The target was a DUF4351 domain-containing protein from Nostoc: MRLALYQQEREQAIQQGIQQGERSVVENLLKVRFGEIDNELQAIIEPLLALSPEEFTPLLLQLSRKELIGFASINHICLNY

The starting antibody Fv, numbered sequentially along each chain (H: marks heavy, L: light, and target residues have no prefix), was: VH: EVQLVESGGGLVQPGGSLRLSCAASGFTFYLKAIHWVRQAPGKGLEWVAAIRVIGSKIYYADSVKGRFTISADTSKNTAYLQMNSLRAEDTAVYYCSRRNYGSSLDVWGQGTLVTVSS VL: DIQMTQSPSSLSASVGDRVTITCRASQDISAYLAWYQQKPGKAPKLLIYSADELESGVPSRFSGSRSGTDFTLTISSLQPEDFATYYCQQYYPFPWTFGQGTKVEIK

Co-folded model of the target and the binder:
Amino acid sequence: MRLALYQQEREQAIQQGIQQGERSVVENLLKVRFGEIDNELQAIIEPLLALSPEEFTPLLLQLSRKELIGFASINHICLNY
Amino acid sequence: EVQLVESGGGLVQPGGSLRLSCAASGFTFYLKAIHWVRQAPGKGLEWVAAIRVIGSKIYYADSVKGRFTISADTSKNTAYLQMNSLRAEDTAVYYCSRRNYGSSLDVWGQGTLVTVSS
Amino acid sequence: DIQMTQSPSSLSASVGDRVTITCRASQDISAYLAWYQQKPGKAPKLLIYSADELESGVPSRFSGSRSGTDFTLTISSLQPEDFATYYCQQYYPFPWTFGQGTKVEIK
Repeated sequence: MRLALYQQEREQAIQQGIQQGERSVVENLLKVRFGEIDNELQAIIEPLLALSPEEFTPLLLQLSRKELIGFASINHICLNY
Repeated sequence: EVQLVESGGGLVQPGGSLRLSCAASGFTFYLKAIHWVRQAPGKGLEWVAAIRVIGSKIYYADSVKGRFTISADTSKNTAYLQMNSLRAEDTAVYYCSRRNYGSSLDVWGQGTLVTVSS
Repeated sequence: DIQMTQSPSSLSASVGDRVTITCRASQDISAYLAWYQQKPGKAPKLLIYSADELESGVPSRFSGSRSGTDFTLTISSLQPEDFATYYCQQYYPFPWTFGQGTKVEIK
């Protein structure tokens, strides 16, 4: 069978695992810092996951709840029509 | 102390170029956004451009799109506004300002004057 | 683009007066409305954000309120140092936009 197909399937599985790990870290940090994830916090998860871990980690550790919500609202692709 | 200092303003002919600098100190630069706001002599405030430093998200007013470029250098804690194809209507005091994501433009520089005339 | 219409363009008042400045947004901006004070030759200074939140270090005589797309800045007892021009600003969608300003003169 083709080596390229095997490598493609392996790469997809690795990317899925990375994405799930990143989501779990973001969700857990939000819970630790702010308690249960309400609708406002739920709305910022995907904007944060659009960043690399090197980018979203400082935000998750250093911004207040209000600042995190404000950071995500600057990403207006979904909000600006 | 938290401070923004603009520089690079001056007199330039129409069609010319200038680069403005906004030097930041006293806060964690990459955790904020930097905005440029201008004020023509005797007129009100006009928002020009913004950069969210983390993720390098950039936004422009329609009046400057394609002519102005905002950027940031986190190693120097400095934002820049490259202004090309300058017009007389670009004559203004240019302020840089910090956006605290929990509020709005909470820190402002002193402004730098840009005059575009023949 | 969202237009911000301020009223009045100017006013004169005595020390101790209650002053009210209004700002209307042409579209919904939620509570993403800021008020700035600017004195001649100086940069603007943030007074109010989120429509009604007082910035640190700003005197408590300043307050903000919202009713739909109508926003109000109130100075409960005008002081001599409150002579300035006041701007509202929406920071909901880009481009961010300012009102045209209200000049407050002390009699």

All structures and binding outcomes here were predicted by computation, and none was measured in an experiment.

The first mutant, H:R52H/L:F94Y, was more likely to bind than the start, by the model, and became the current lead. H:R52 in CDR-H2 had rested against F71, whereas the histidine met I74. In CDR-L3, L:Y94 traded a faint touch on I74 for packing against C78. H:I54 also reached F71 and H:N100 settled against E67, so the gain may have come from broader packing.

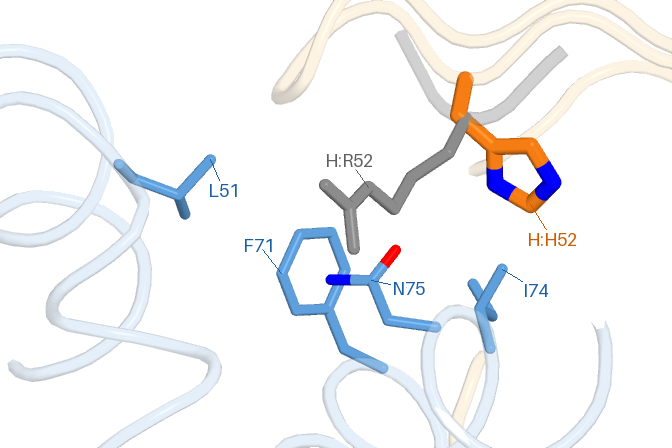
H:R52H near L51, F71, I74 and N75, with the old side chain gray, the new one orange and target residues blue. Dashes in these pictures mark polar contacts in a single prediction; the text goes by what most predictions agree on, which may be fewer bonds.

H:L31F/H:G102M/L:Y92W/L:P93S made predicted binding far less likely. In the current lead, H:L31 lay against P58 and Q62, H:G102 grazed K66 and E67, and L:Y92 and L:P93 covered I77 and Y81. Three replacements added bulk, suggesting crowding, but the model could not place this mutant reliably.

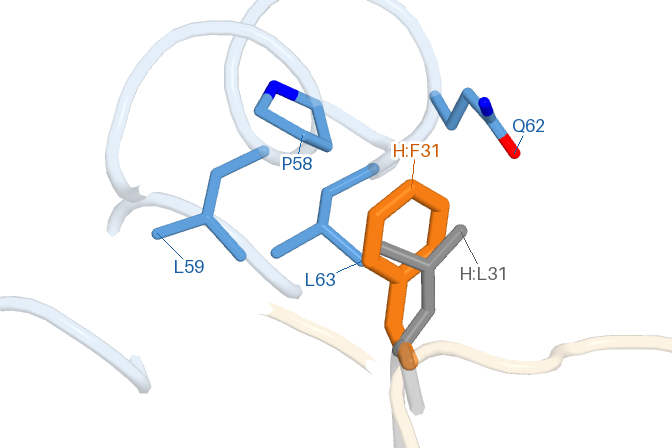
H:L31F beside P58, L59, Q62 and L63.

The model rated H:N100D/H:G102D/L:D28N/L:E53Q less likely to bind. H:N100 in CDR-H3 had hydrogen-bonded to E67; aspartate instead put a negative charge beside that glutamate, and H:D102 brought another against K66 and E67. Repulsion was a plausible cost. L:Q53 also gave up the salt bridge to K66, while position L:28 made no lasting contact in either form.

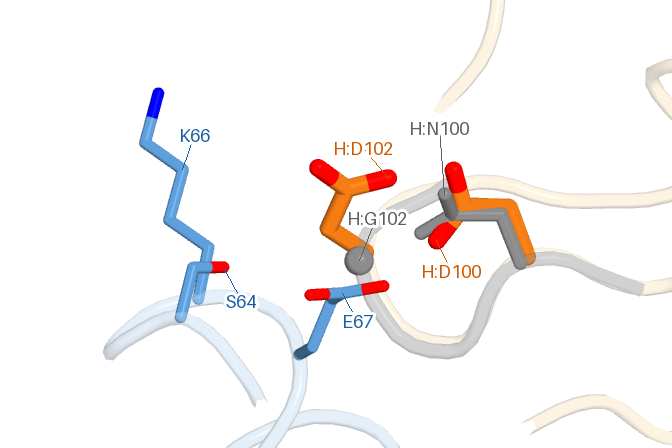
H:G102D and H:N100D with S64, K66 and E67.

With H:I54F/L:D28Y, the computed chance of binding fell sharply. H:I54 had fitted against E55, L59 and F71, and the mutant had no dependable bound structure. Since L:D28 lacked a stable contact, the likelier cause was a rigid ring fitting poorly where a branched aliphatic chain had sat.

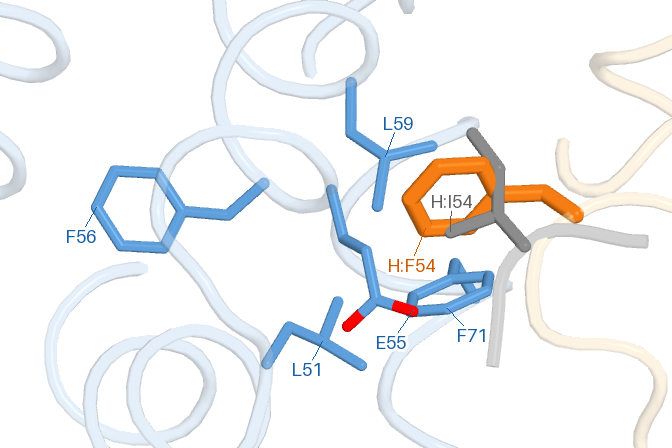
H:I54F among L51, E55, F56, L59 and F71.

H:Y30F/H:G102Y/L:Y32V was much less likely to bind in the model. H:F30 preserved the contact with P58, and H:Y102 pressed against K66 and E67, but L:V32 lost a slight touch on S73 and the L:E53 salt bridge to K66 disappeared. A large ring replacing glycine may have disturbed this charged patch, though its effect was not isolated.

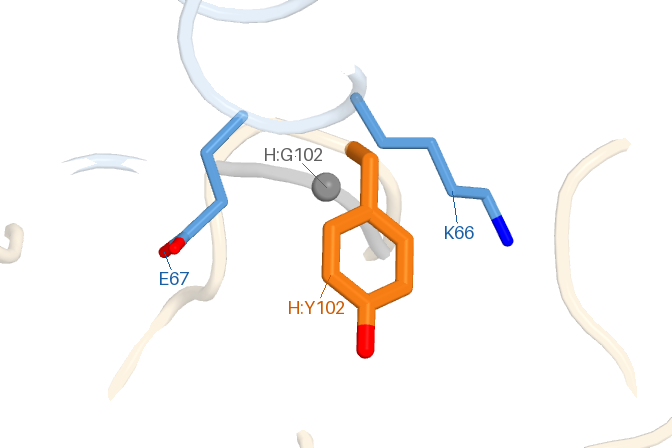
H:G102Y next to K66 and E67.

H:L31F/H:G55D/L:Y92H also came out far less likely to bind. The original residues had supplied packing at P58 and Q62, a backbone hydrogen bond to E55, and packing at I77, respectively. No trustworthy pose emerged to show the new contacts. An acid facing E55 was one suspect, and H:L31F, shared with an earlier setback, was another.

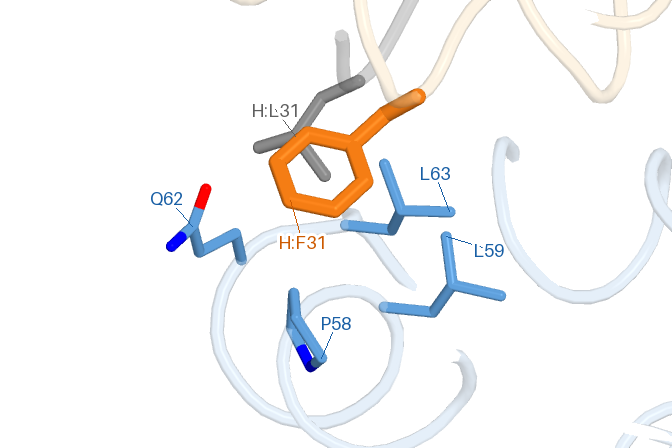
H:L31F and the target's P58, L59, Q62 and L63.

H:K32Y/H:H52R/H:R99F/H:S103T raised the modelled likelihood of binding and became the current lead. In CDR-H1, H:Y32 replaced a salt bridge to E67 with a hydrogen bond and packed against both L63 and E67. The restored H:R52 lay on F71 and hydrogen-bonded to N75. H:F99 covered I74, where arginine had held no steady contact, and H:T103 just reached K66. H:I54 gained L51 and H:Y101 gained L63. Together, the added hydrophobic packing and hydrogen bonds seemed to outweigh the lost salt bridges, which included that of L:E53 to K66.

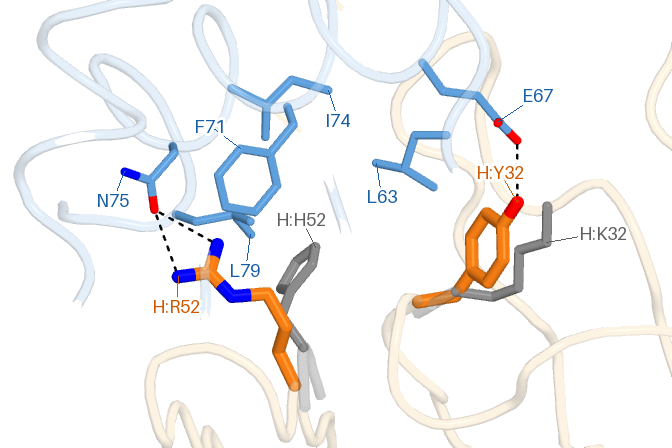
H:K32Y and H:H52R with L63, E67, F71, I74, N75 and L79.

H:Y30R/H:Y32T/L:Y32L/L:W96Y left the predicted chance of binding about unchanged, and the current lead stayed. H:R30 still met P58, but H:T32 let go of L63 and E67, L:L32 moved from I74 and I77 to S73, and L:Y96 brushed I74. The binder shifted, losing the hydrogen bonds of H:G55 and H:N100. Fresh packing, including H:L31 on L63 and L:Y49 on K66, may have compensated.

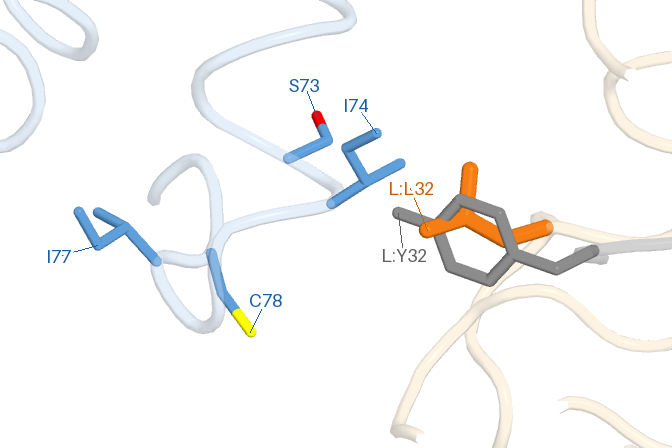
L:Y32L near S73, I74, I77 and C78.

For H:L31F/H:N100D/L:Y32F/L:Y94L, binding was computed to be far less likely. H:F31 kept P58 and Q62 but lost L59, and H:D100 again exchanged a hydrogen bond for like charge beside E67. H:Y101 also lost L63. Because L:F32 retained I74 and I77 and L:L94 packed against Y81, the heavy-chain replacements looked more responsible.

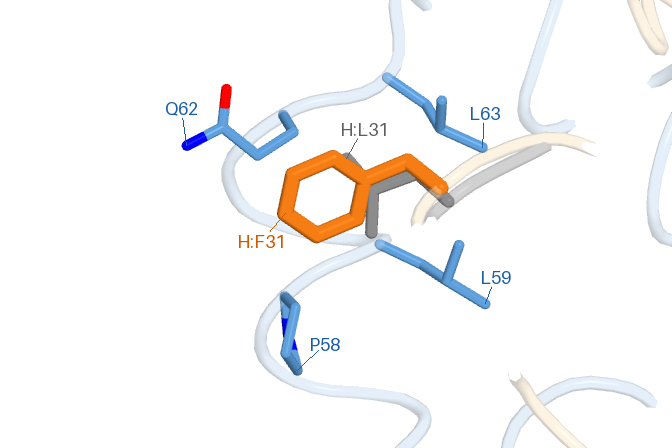
H:L31F shown with P58, L59, Q62 and L63.

H:F99N/H:N100R/H:Y101Q/L:Y92W greatly lowered the likelihood of binding in the model. The three CDR-H3 residues had engaged I74, E67 and the L63, G70 and F71 surface, while L:Y92 covered I77. The mutant could not be positioned with confidence, but turning two aromatic residues into amides probably removed important hydrophobic cover.

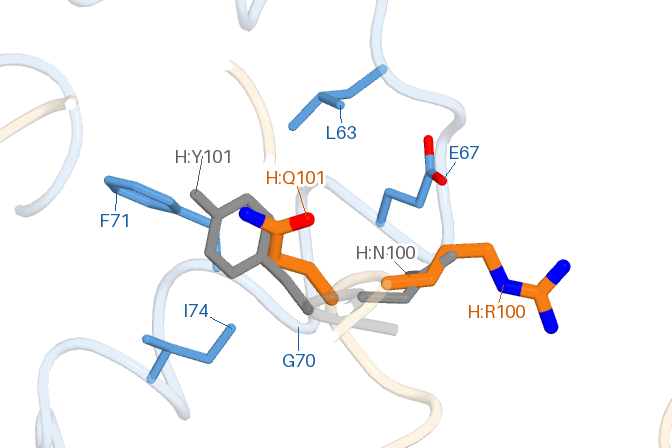
H:Y101Q and H:N100R beside L63, E67, G70, F71 and I74.

H:G55S/H:Y59P/L:Y94S was predicted less likely to bind. H:S55 only grazed E55, without glycine's backbone hydrogen bond, and neighboring H:I54 lost L51. H:P59 gained Y81, which L:S94 touched only lightly. New contacts elsewhere, including a hydrogen bond from H:Y30 to Q62, did not make up the difference. Glycine may have allowed a loop shape that suited E55.

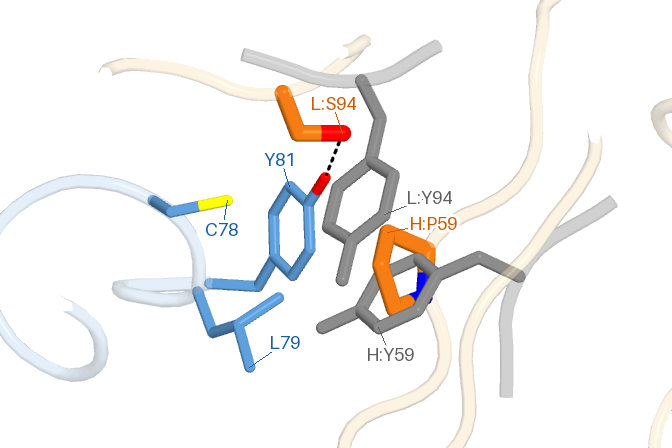
L:Y94S and H:Y59P near C78, L79 and Y81.

The model judged H:Y32D/H:I54R/L:P93Y far less likely to bind. It found no convincing arrangement, so only the old contacts offered clues. Aspartate would have faced E67 in place of tyrosine's hydrogen bond, and arginine would have brought charge to L51 and L59, despite the nearby E55. L:P93 had no persistent contact in the current lead.

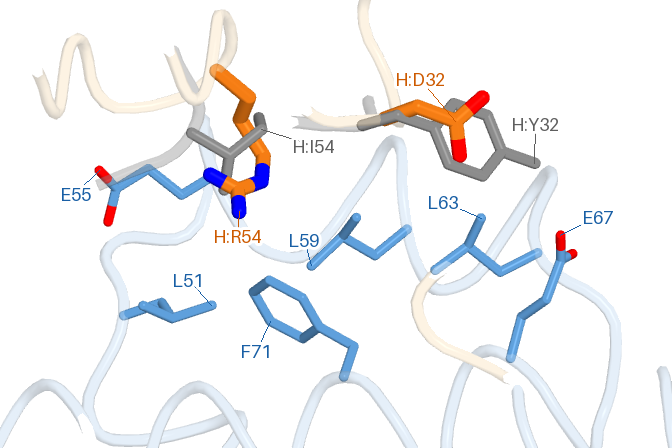
H:I54R and H:Y32D with L51, E55, L59, L63, E67 and F71.

H:Y59I/L:Y94Q was about as likely to bind as the current lead, by the model, and was not kept. H:I59 skimmed C78 and L79, where tyrosine had made no steady contact. L:Q94 turned a marginal touch on C78 into packing and a hydrogen bond to its backbone. These extra contacts brought no evident benefit.

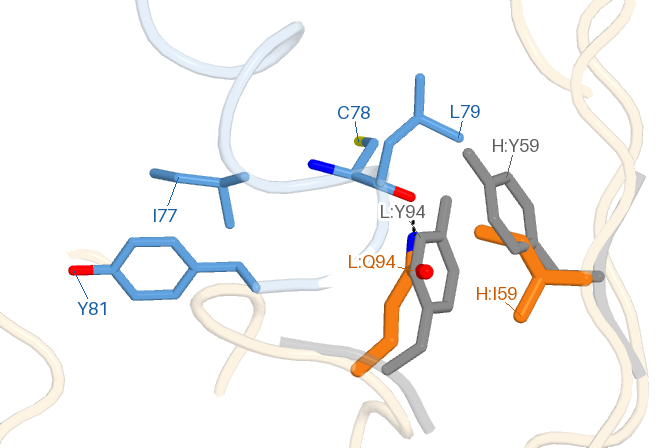
L:Y94Q and H:Y59I beside I77, C78, L79 and Y81.

H:Y59L/H:Y101F made little difference to predicted binding, so the current lead stood. H:L59 picked up Y81, and H:F101 kept G70 and F71 while exchanging L63 for I74. This suggested that the ring at H:101 mattered more than its hydroxyl.

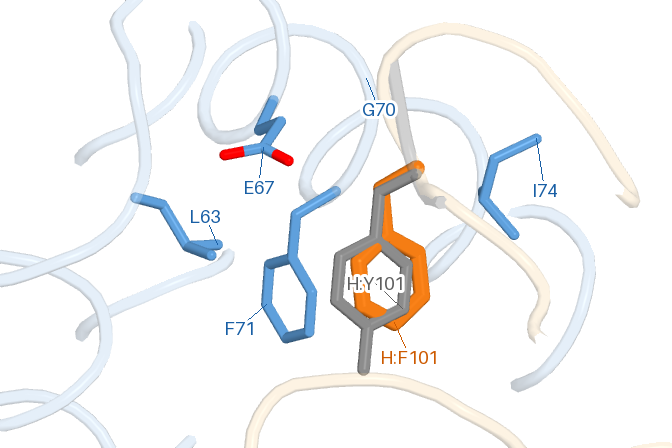
H:Y101F among L63, E67, G70, F71 and I74.

Modelled binding became much less likely with H:G55R/H:F99M/H:N100G. The hydrogen bonds from H:55 to E55 and from H:100 to E67 vanished, and in a shifted pose H:M99 met Y81 instead of I74. H:R52 left F71 and N75 for Y81, and H:Y32 lost L63. Changing several anchors at once apparently let the binder slide.

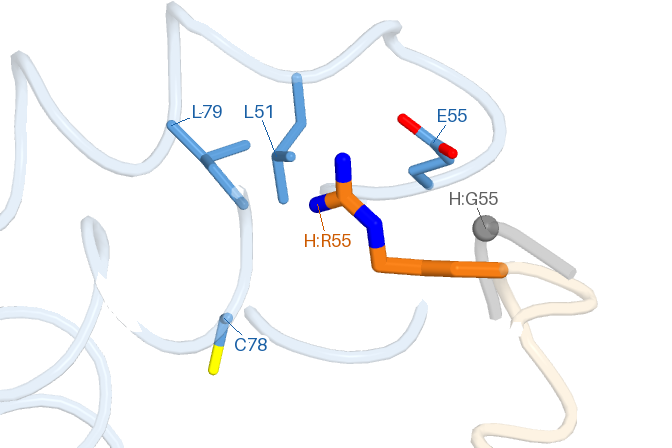
H:G55R with L51, E55, C78 and L79, the old binder superimposed on the new pose.

H:F29L/H:G102A/L:E55Q was more likely to bind, by the model, and was carried forward. H:A102 packed against K66 and E67, which glycine had scarcely reached. Neither H:29 nor L:55 held a steady target contact before or after. The added methyl group was the most direct explanation, though indirect effects of the other two replacements remained possible.

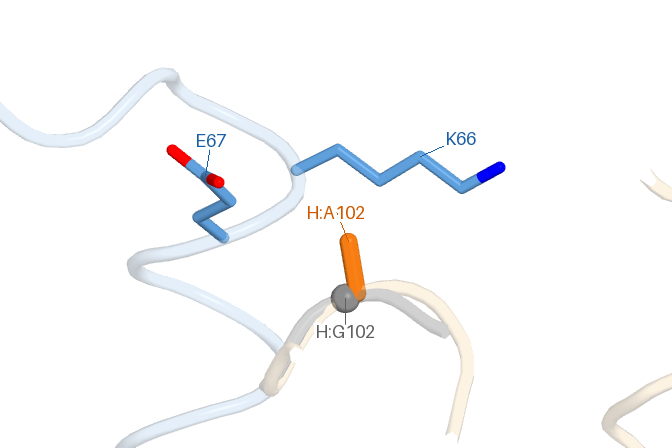
H:G102A beside K66 and E67.

This last mutant was the best overall, with a confidently modelled interface and a far higher predicted likelihood of binding than the start: VH: EVQLVESGGGLVQPGGSLRLSCAASGFTLYLYAIHWVRQAPGKGLEWVAAIRVIGSKIYYADSVKGRFTISADTSKNTAYLQMNSLRAEDTAVYYCSRFNYATSLDVWGQGTLVTVSS VL: DIQMTQSPSSLSASVGDRVTITCRASQDISAYLAWYQQKPGKAPKLLIYSADELQSGVPSRFSGSRSGTDFTLTISSLQPEDFATYYCQQYYPYPWTFGQGTKVEIK

It carried H:F29L/H:K32Y/H:R99F/H:G102A/H:S103T/L:E55Q/L:F94Y, with H:52 back to its original arginine.

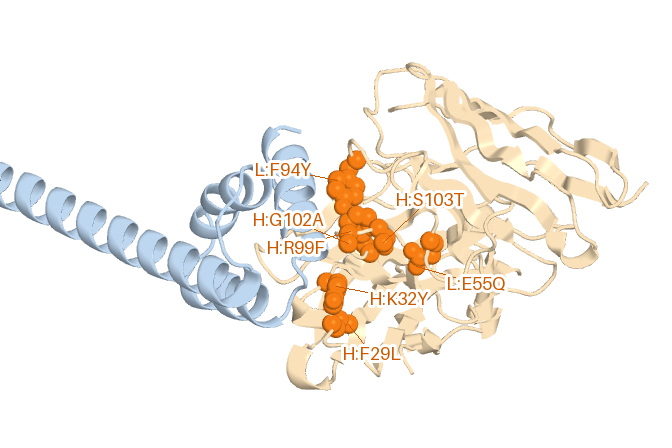
The final complex, with the target pale blue, the binder pale orange and side chains that differ from the start as orange spheres.

Overall, the predictions favored hydrophobic cover for the target's helical surface: aliphatic H:L31 at P58 and Q62 and H:I54 at L51 and L59, with aromatic rings at H:99 for I74, H:101 for L63, G70 and F71, and L:32 and L:92 for I77. They favored neutral hydrogen-bond donors, H:Y32 and H:N100, around E67, along with H:R52 spanning F71 and N75, glycine at H:55 for E55, and a small alanine at H:102 beside K66, which framework L:Y49 also hydrogen-bonded. H:59 and L:94 tolerated some variety. Although replacements were always tested in groups, the predictions argued against acids near E67, phenylalanine at H:31 or H:54, arginine at H:54, any tested side chain at H:55, bulk at H:102, and stripping CDR-H3 of its rings.